Side-chain chemistry at the strand edges of a Brucella DUF2195 family protein

An exposed strand offers a binder backbone hydrogen bonds, but almost any sequence can supply those. Recognition also depends on the side chains alongside, which must cover hydrophobic groups and accommodate charged ones without disturbing the pairing. The target here, a DUF2195 family protein from Brucella (possibly one domain of it), posed this problem along both a hydrophobic N-terminal strand and a nearby acidic strand.

Target sequence: MAVFLCAISAGQAASSDAVEIDLQNGLSACADLKPGQVRRQANIVSFDARFNLHRSIGMCGCMSALVNYTASVDINGIRQKLQQGIIPLAREGDRTLILASDQNLIAGKDVRVELSCAGPL

Starting 72-residue minibinder: DDELKEIEKQIKELAKTYDTIIVLVVMPDKDKKKMKKFLINVFKKLNFKLTAVFKLSSNPPIYMFTFERKPN

Structure prediction before any mutation:
């Protein structure tokens, strides 16, 4: 077991239950994703994601500089897609990933976020 | 035991200065619940609340716990 601690002074007060997210980065050979703050605004739940590119995603087999992501939950053994989006990732930087249009959709559940190439289809 | 006591000591020290504390843990999935409970108890004494848990990797399993100081 290895434990690392980081701390920052720009915290904001939390008023809701913790969001639990399982990140499955299908482009990890090319891009690293570092999650940041989880935000709740107008019932929309999102999180900040910092992408670092150590190589072009074309080197991971992507046909373009577009990344597909999905956010889903498991309900009674059935995967329910809550959100899908396309993220341009020709350059590294910060992006916002929307998890749900209503925080009640993810309450008490593990949200799976999957990244992959945006396919030709 | 001695690792957990050292982690608690470092968390207490950081909590004197910072309002957001991030704990990265490399551990098997079977240990997540126990570690989460331990961290919640440590941070509760310091007036911090768990706001997010990210599983960053599966091989090896890496978890990120985000704690934020509660408002008065």

All structures and binding effects were model predictions, and experiments might show something different.

Initially, the binder's first strand paired with target Ala2 to Ile8, while its first helix covered target Val3, Leu5 and Ala7. Its second strand paired with target Val19 to Leu23, and binder Lys32 and Lys36 formed salt bridges with target Glu20. A script chose mutations in the binder, and each trial was compared with the baseline, the best design up to that point.

The first trial, Leu24Glu + Phe54Tyr + Lys55Arg, was predicted to boost binding and became the baseline. On the binder's first strand, Glu24 exchanged leucine's packing and backbone pairing with target Phe4 for a salt bridge to target Lys34. On the second, Tyr54 stayed against target Ile21, Pro35 and Phe47, lost target Leu23 and Val38, and hydrogen-bonded to the backbone of target Gly36. Arg55 kept its backbone pairing and added a salt bridge to target Asp22. The new polar partnerships plausibly helped, but the pose shifted and no mutation could be credited alone.

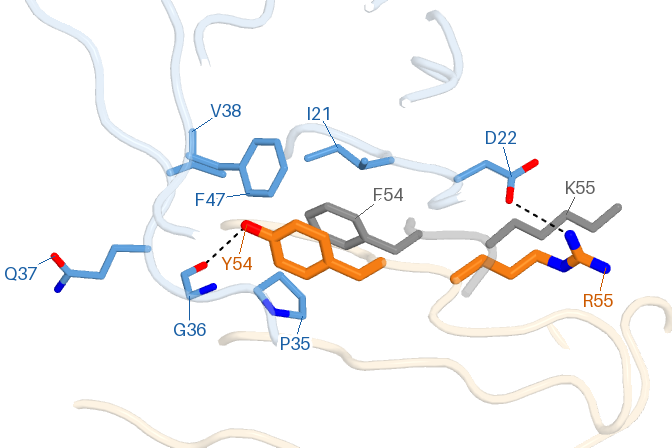
Phe54Tyr and Lys55Arg near target Ile21, Asp22, Pro35, Gly36 and Phe47, with old side chains gray, new ones orange and target residues blue. Each close-up shows one of several predicted models, with close polar atoms joined by dashes; the text counts only contacts that most of the models share.

Val53Leu left predicted binding about the same and was not kept. Like valine, this second-strand leucine paired with the backbone of target Val19 and Ile21 and lay against target Glu20. A slightly larger aliphatic group thus seemed tolerable, although contacts gained elsewhere brought no evident advantage.

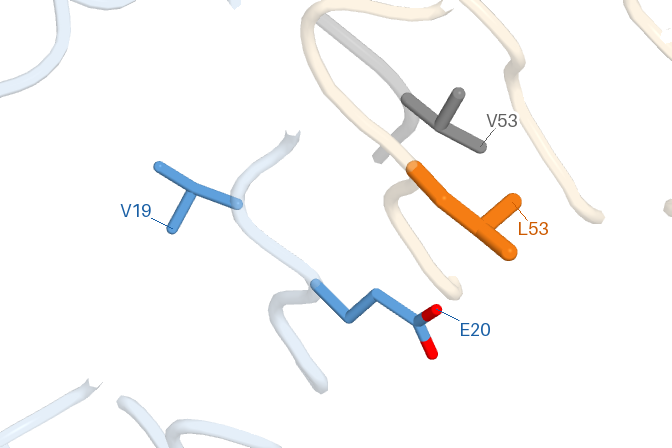
Val53Leu beside target Val19 and Glu20.

A predicted boost in binding followed Ile22Ala, which was carried forward. In the baseline, this first-strand isoleucine had no persistent contact with the target, whereas alanine formed a backbone hydrogen bond with target Ser9. Since that bond needs no side chain, removing bulk may have let the backbones approach more easily.

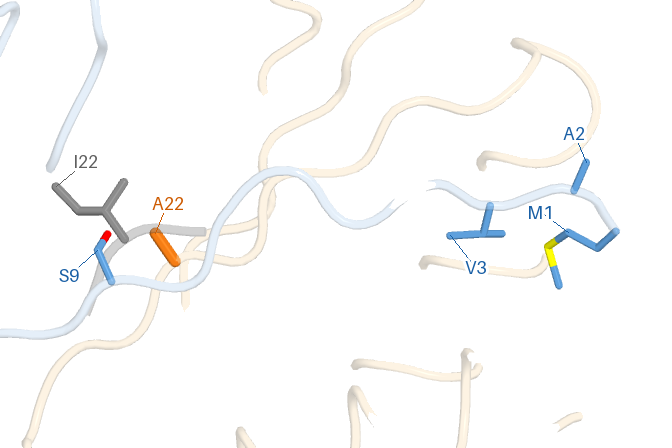
Ile22Ala with target Met1, Ala2, Val3 and Ser9.

Lys49Glu, on the second strand, was also predicted to boost binding and joined the baseline. Lysine had packed against target Ser16, hydrogen-bonded to its backbone and formed a salt bridge with target Asp17. Glutamate only grazed target Ser15 and Ser16, and the pose moved. These contacts did not explain the gain, but they showed that this salt bridge was dispensable in the model.

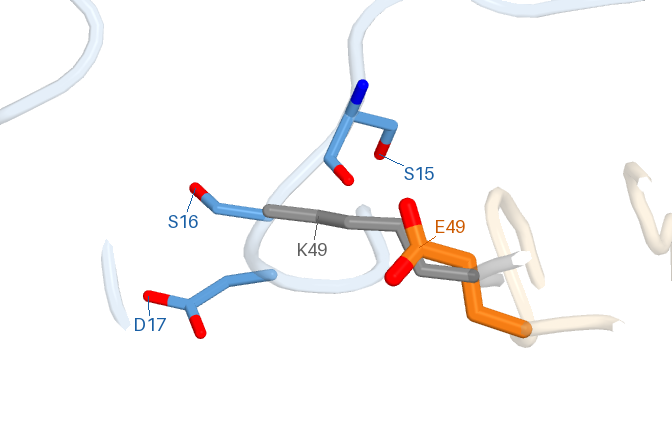
Lys49Glu near target Ser15, Ser16 and Asp17.

Thr20Tyr was predicted to boost binding further and was retained. On the first strand, threonine had hydrogen-bonded to the backbone of target Ile8 and touched both that residue and target Gln37. In a shifted pose, tyrosine lay against target Gly36 and Gln37. Its broad ring may have covered this surface well enough to outweigh the lost bonds.

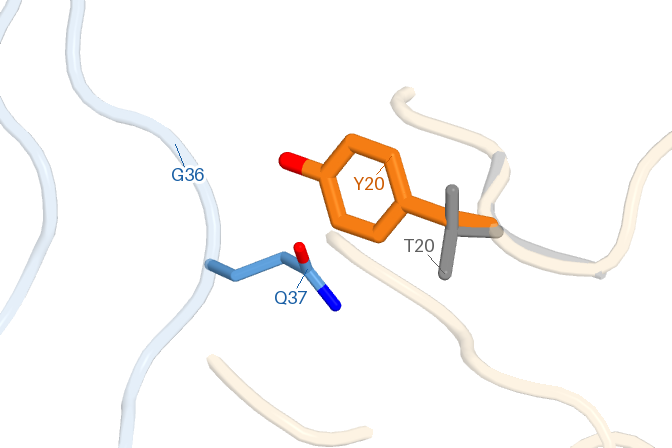
Thr20Tyr beside target Gly36 and Gln37, with the old binder laid onto the new pose.

The next trial, Leu50Tyr, was predicted to diminish binding and was discarded. Both side chains rested on target Ala18 from the binder's second strand. The larger, more polar ring found no additional partner, though the contacts gave no clear cause for the loss.

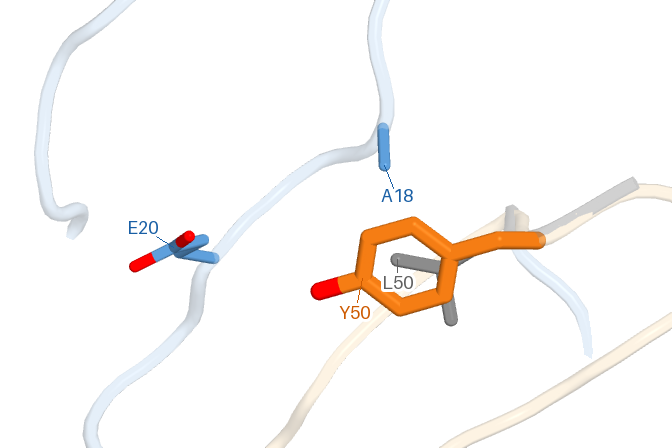
Leu50Tyr near target Ala18 and Glu20.

Val53Phe was predicted to diminish binding sharply and was rejected. Valine had sat within the strand pairing, against target Glu20, but the variant could not be placed on the target with confidence. Given that leucine had been tolerated, a rigid aromatic ring may have exceeded the room available.

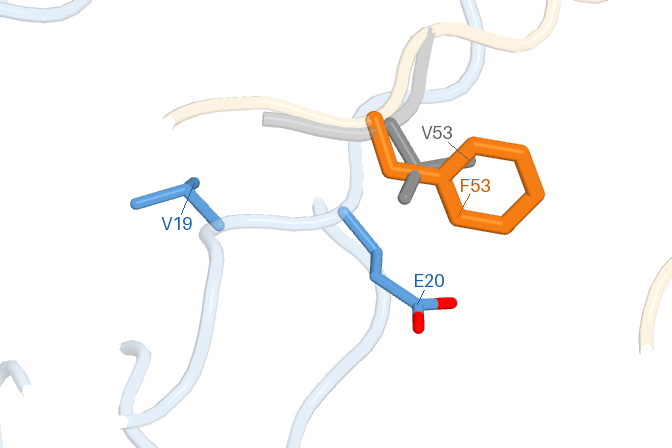
Val53Phe beside target Val19 and Glu20, with the variant laid onto the earlier design's pose.

At the same position, Val53Thr was predicted to diminish binding, though less severely, and valine stayed. Threonine preserved the backbone pairing and the contact with target Glu20, while binder Tyr20 lost touch with target Gly36. Because threonine resembles valine in shape but has a hydroxyl in place of a methyl, the result suggested a preference for a nonpolar group.

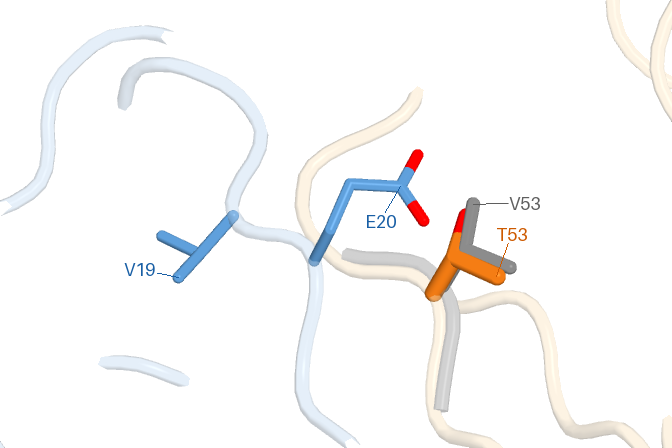
Val53Thr beside target Val19 and Glu20, with the old binder laid onto the new pose.

Together, Glu24Asp + Thr51Ile were predicted to diminish binding, and neither was kept. Aspartate, a methylene shorter than glutamate, lost the salt bridge to target Lys34 and found no stable replacement. On the second strand, Ile51 kept the backbone bond to target Val19 and added packing against target Val38. Insufficient reach at position 24 was a plausible cause, but the second mutation and a change of pose left this uncertain.

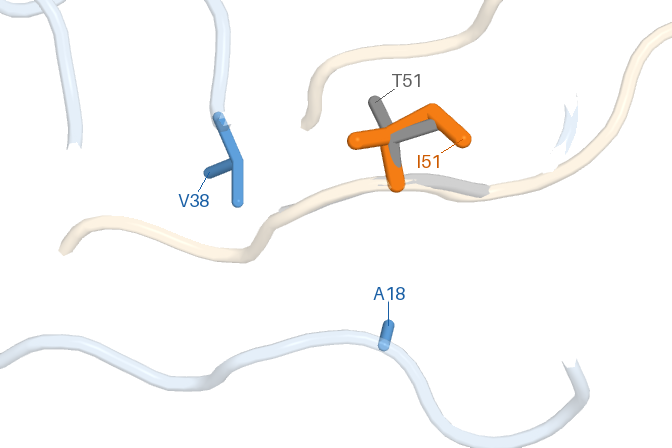
Thr51Ile near target Ala18 and Val38, with the old binder laid onto the new pose.

Glu68Arg, on the third strand, was predicted to diminish binding and was set aside. Glutamate had packed against and hydrogen-bonded to target Gln37. Arginine instead lay along target Ala13 to Ser15, bonding to the backbone of Ala14, and binder Tyr20 again lost target Gly36. Contacts with this probably flexible loop seemed a poor exchange for those around Gln37.

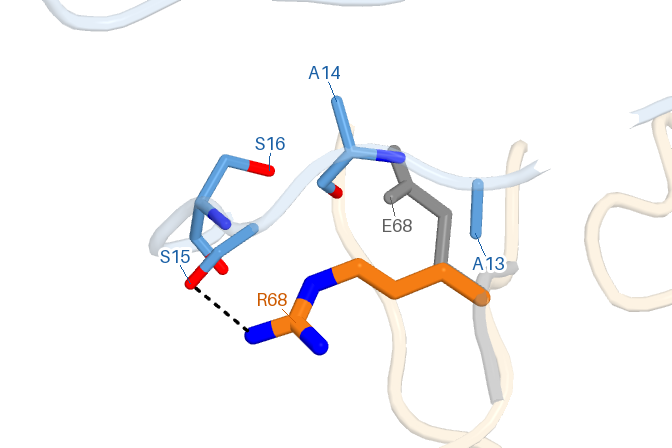
Glu68Arg near target Ala13 to Ser16, with the old binder laid onto the new pose.

The model predicted diminished binding for Tyr20Asn, so tyrosine remained. Asparagine touched target Ile8 and hydrogen-bonded to its backbone and to target Gln37, but gave up the ring's packing on target Gly36 and Gln37. As with the original threonine, a small polar side chain appeared to offer less than a broad aromatic surface.

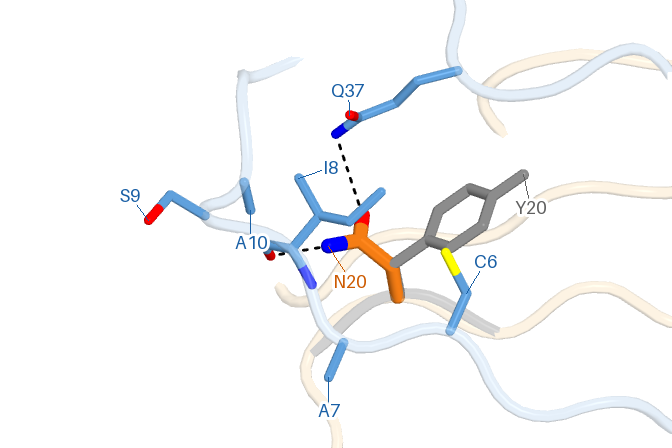
Tyr20Asn with target Cys6 to Ala10 and Gln37, with the old binder laid onto the new pose.

Tyr20Leu + Val53Met + Met64His was predicted to diminish binding greatly and was dropped. The original binder residues had touched target Gly36 and Gln37, Glu20, and Pro35, respectively, whereas the variant had no reliable placement. Removing a ring, lengthening an interface side chain and putting a polar group on the third strand beside a proline could each have contributed.

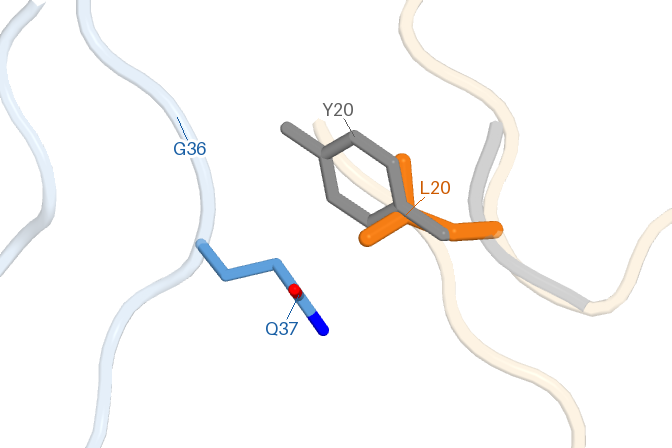
Tyr20Leu beside target Gly36 and Gln37, with the variant laid onto the earlier design's pose.

On its own, Tyr54Gln was predicted to diminish binding severely, and it was not adopted. Tyrosine had nestled among target Ile21, Leu23, Pro35 and Phe47 while bonding to the backbone of target Gly36. With glutamine, no dependable complex emerged. An amide can form hydrogen bonds, but presumably could not replace the hydrophobic surface that tyrosine and the starting phenylalanine shared.

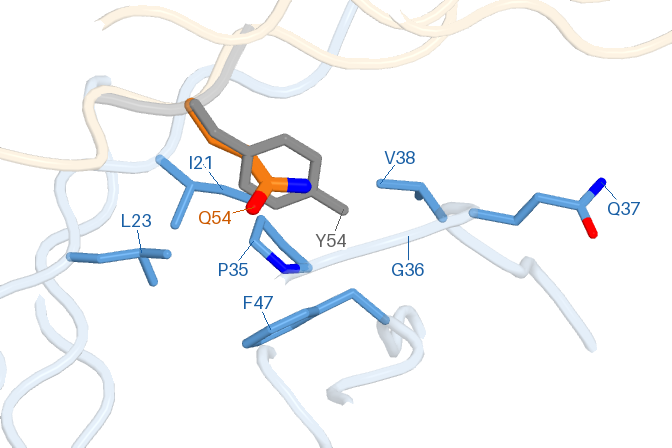
Tyr54Gln among target Ile21, Leu23, Pro35, Gly36 and Phe47, with the variant laid onto the earlier design's pose.

Ile7Thr + Val23Leu was predicted to boost binding and became the new baseline. Neither original residue had been in consistent contact with the target. Thr7, on the first helix, only brushed target Val3, but binder Leu23, on the first strand, reached target Leu5. As the pose shifted, binder Gln10 and Leu14 also settled on target Leu5 and binder Glu3 on target Met1, while binder Tyr20 left target Gly36. Better cover of the hydrophobic N-terminal strand was a likely explanation, although the mutations were not tested separately.

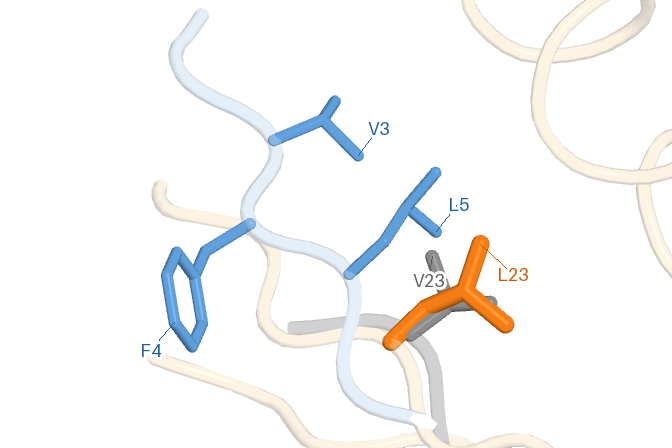
Val23Leu beside target Val3, Phe4 and Leu5, with the old binder laid onto the new pose.

A large predicted drop in binding followed Glu24Phe, which was rejected. In this baseline, glutamate paired with and packed against target Phe4 while forming its salt bridge to target Lys34. Phenylalanine kept the Phe4 contacts and added target Cys6, but lost the bridge. Binder Met64 also lost target Lys34, and binder Glu3 lost target Met1. Extra hydrophobic contact apparently could not replace a charge that reached the lysine, consistent with the aspartate trial.

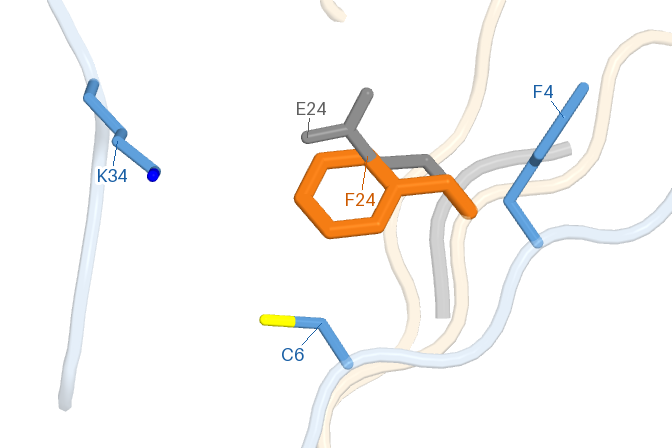
Glu24Phe near target Phe4, Cys6 and Lys34.

Glu3Met made little difference to predicted binding and was not carried forward. On the first helix, glutamate had touched target Met1, and methionine extended this contact to target Ala2 and Val3. Packing so near the ends of both chains may have been too loose to matter.

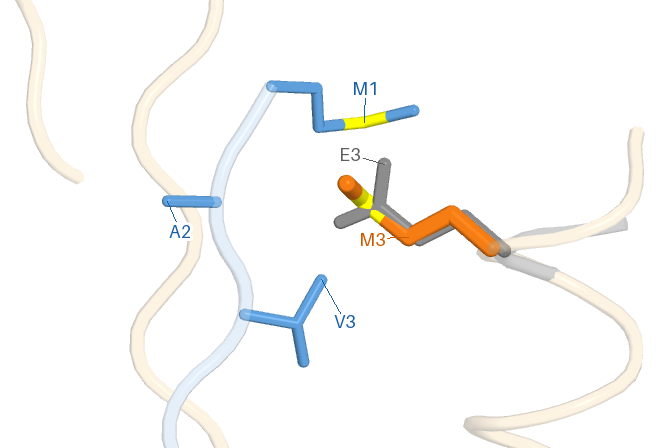
Glu3Met beside target Met1, Ala2 and Val3.

Leu50Tyr, repeated on the newer baseline, was again predicted to diminish binding and was discarded. Tyrosine still touched only target Ala18, while the packing of binder Glu3 on target Met1, binder Glu24 on target Phe4 and binder Met64 on target Lys34 disappeared. The ring may have subtly disturbed the wider fit.

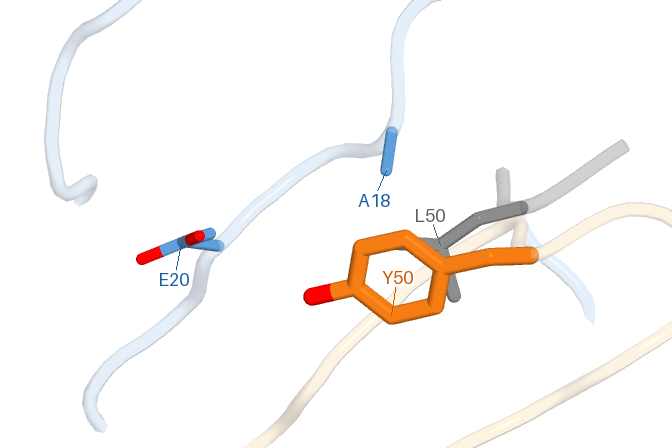
Leu50Tyr near target Ala18 and Glu20.

The best design overall carried Ile7Thr + Thr20Tyr + Ile22Ala + Val23Leu + Leu24Glu + Lys49Glu + Phe54Tyr + Lys55Arg. It was predicted to bind far better than the starting design, with a confidently modelled interface.

Final sequence: DDELKETEKQIKELAKTYDYIALEVVMPDKDKKKMKKFLINVFKKLNFELTAVYRLSSNPPIYMFTFERKPN

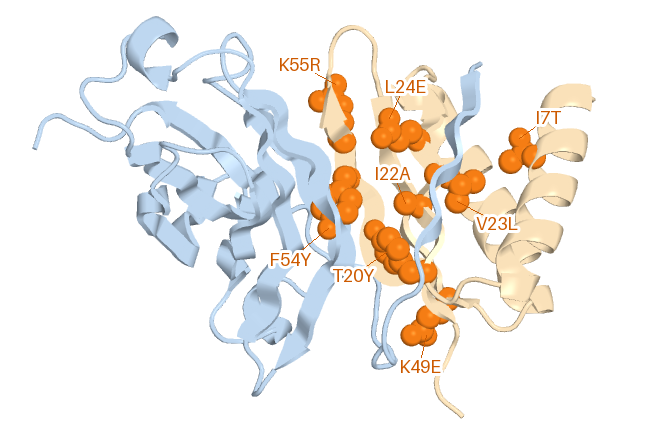
The whole final complex, with the target pale blue, the binder pale orange and side chains that differ from the start as orange spheres.

The predictions favored a binder that paired with both target strands and bridged to the region from target Lys34 to Gln37. They favored aromatic rings at binder position 54, against target Ile21, Pro35 and Phe47, and at position 20, which finally lay against target Ile8, Ala10 and Gln37. Glutamate suited binder position 24, opposite target Lys34, and position 68, beside target Gln37. Binder position 22 did better with small alanine, which finally paired with target Cys6, position 53 with valine or leucine, and position 50 with leucine. Binder Arg55 opposite target Asp22 and binder Leu23 on target Leu5 were supported only in combination with other mutations, while the salt bridges from binder Lys32 and Lys36 to target Glu20 went untested.

The predictions argued against aromatic rings at binder positions 24, 50 and 53, and against polar replacements such as Asn20, Thr53 and Gln54. They also favored keeping the contacts with target Lys34 and Gln37 over chasing new ones along the loop from target Ala13 to Asp17.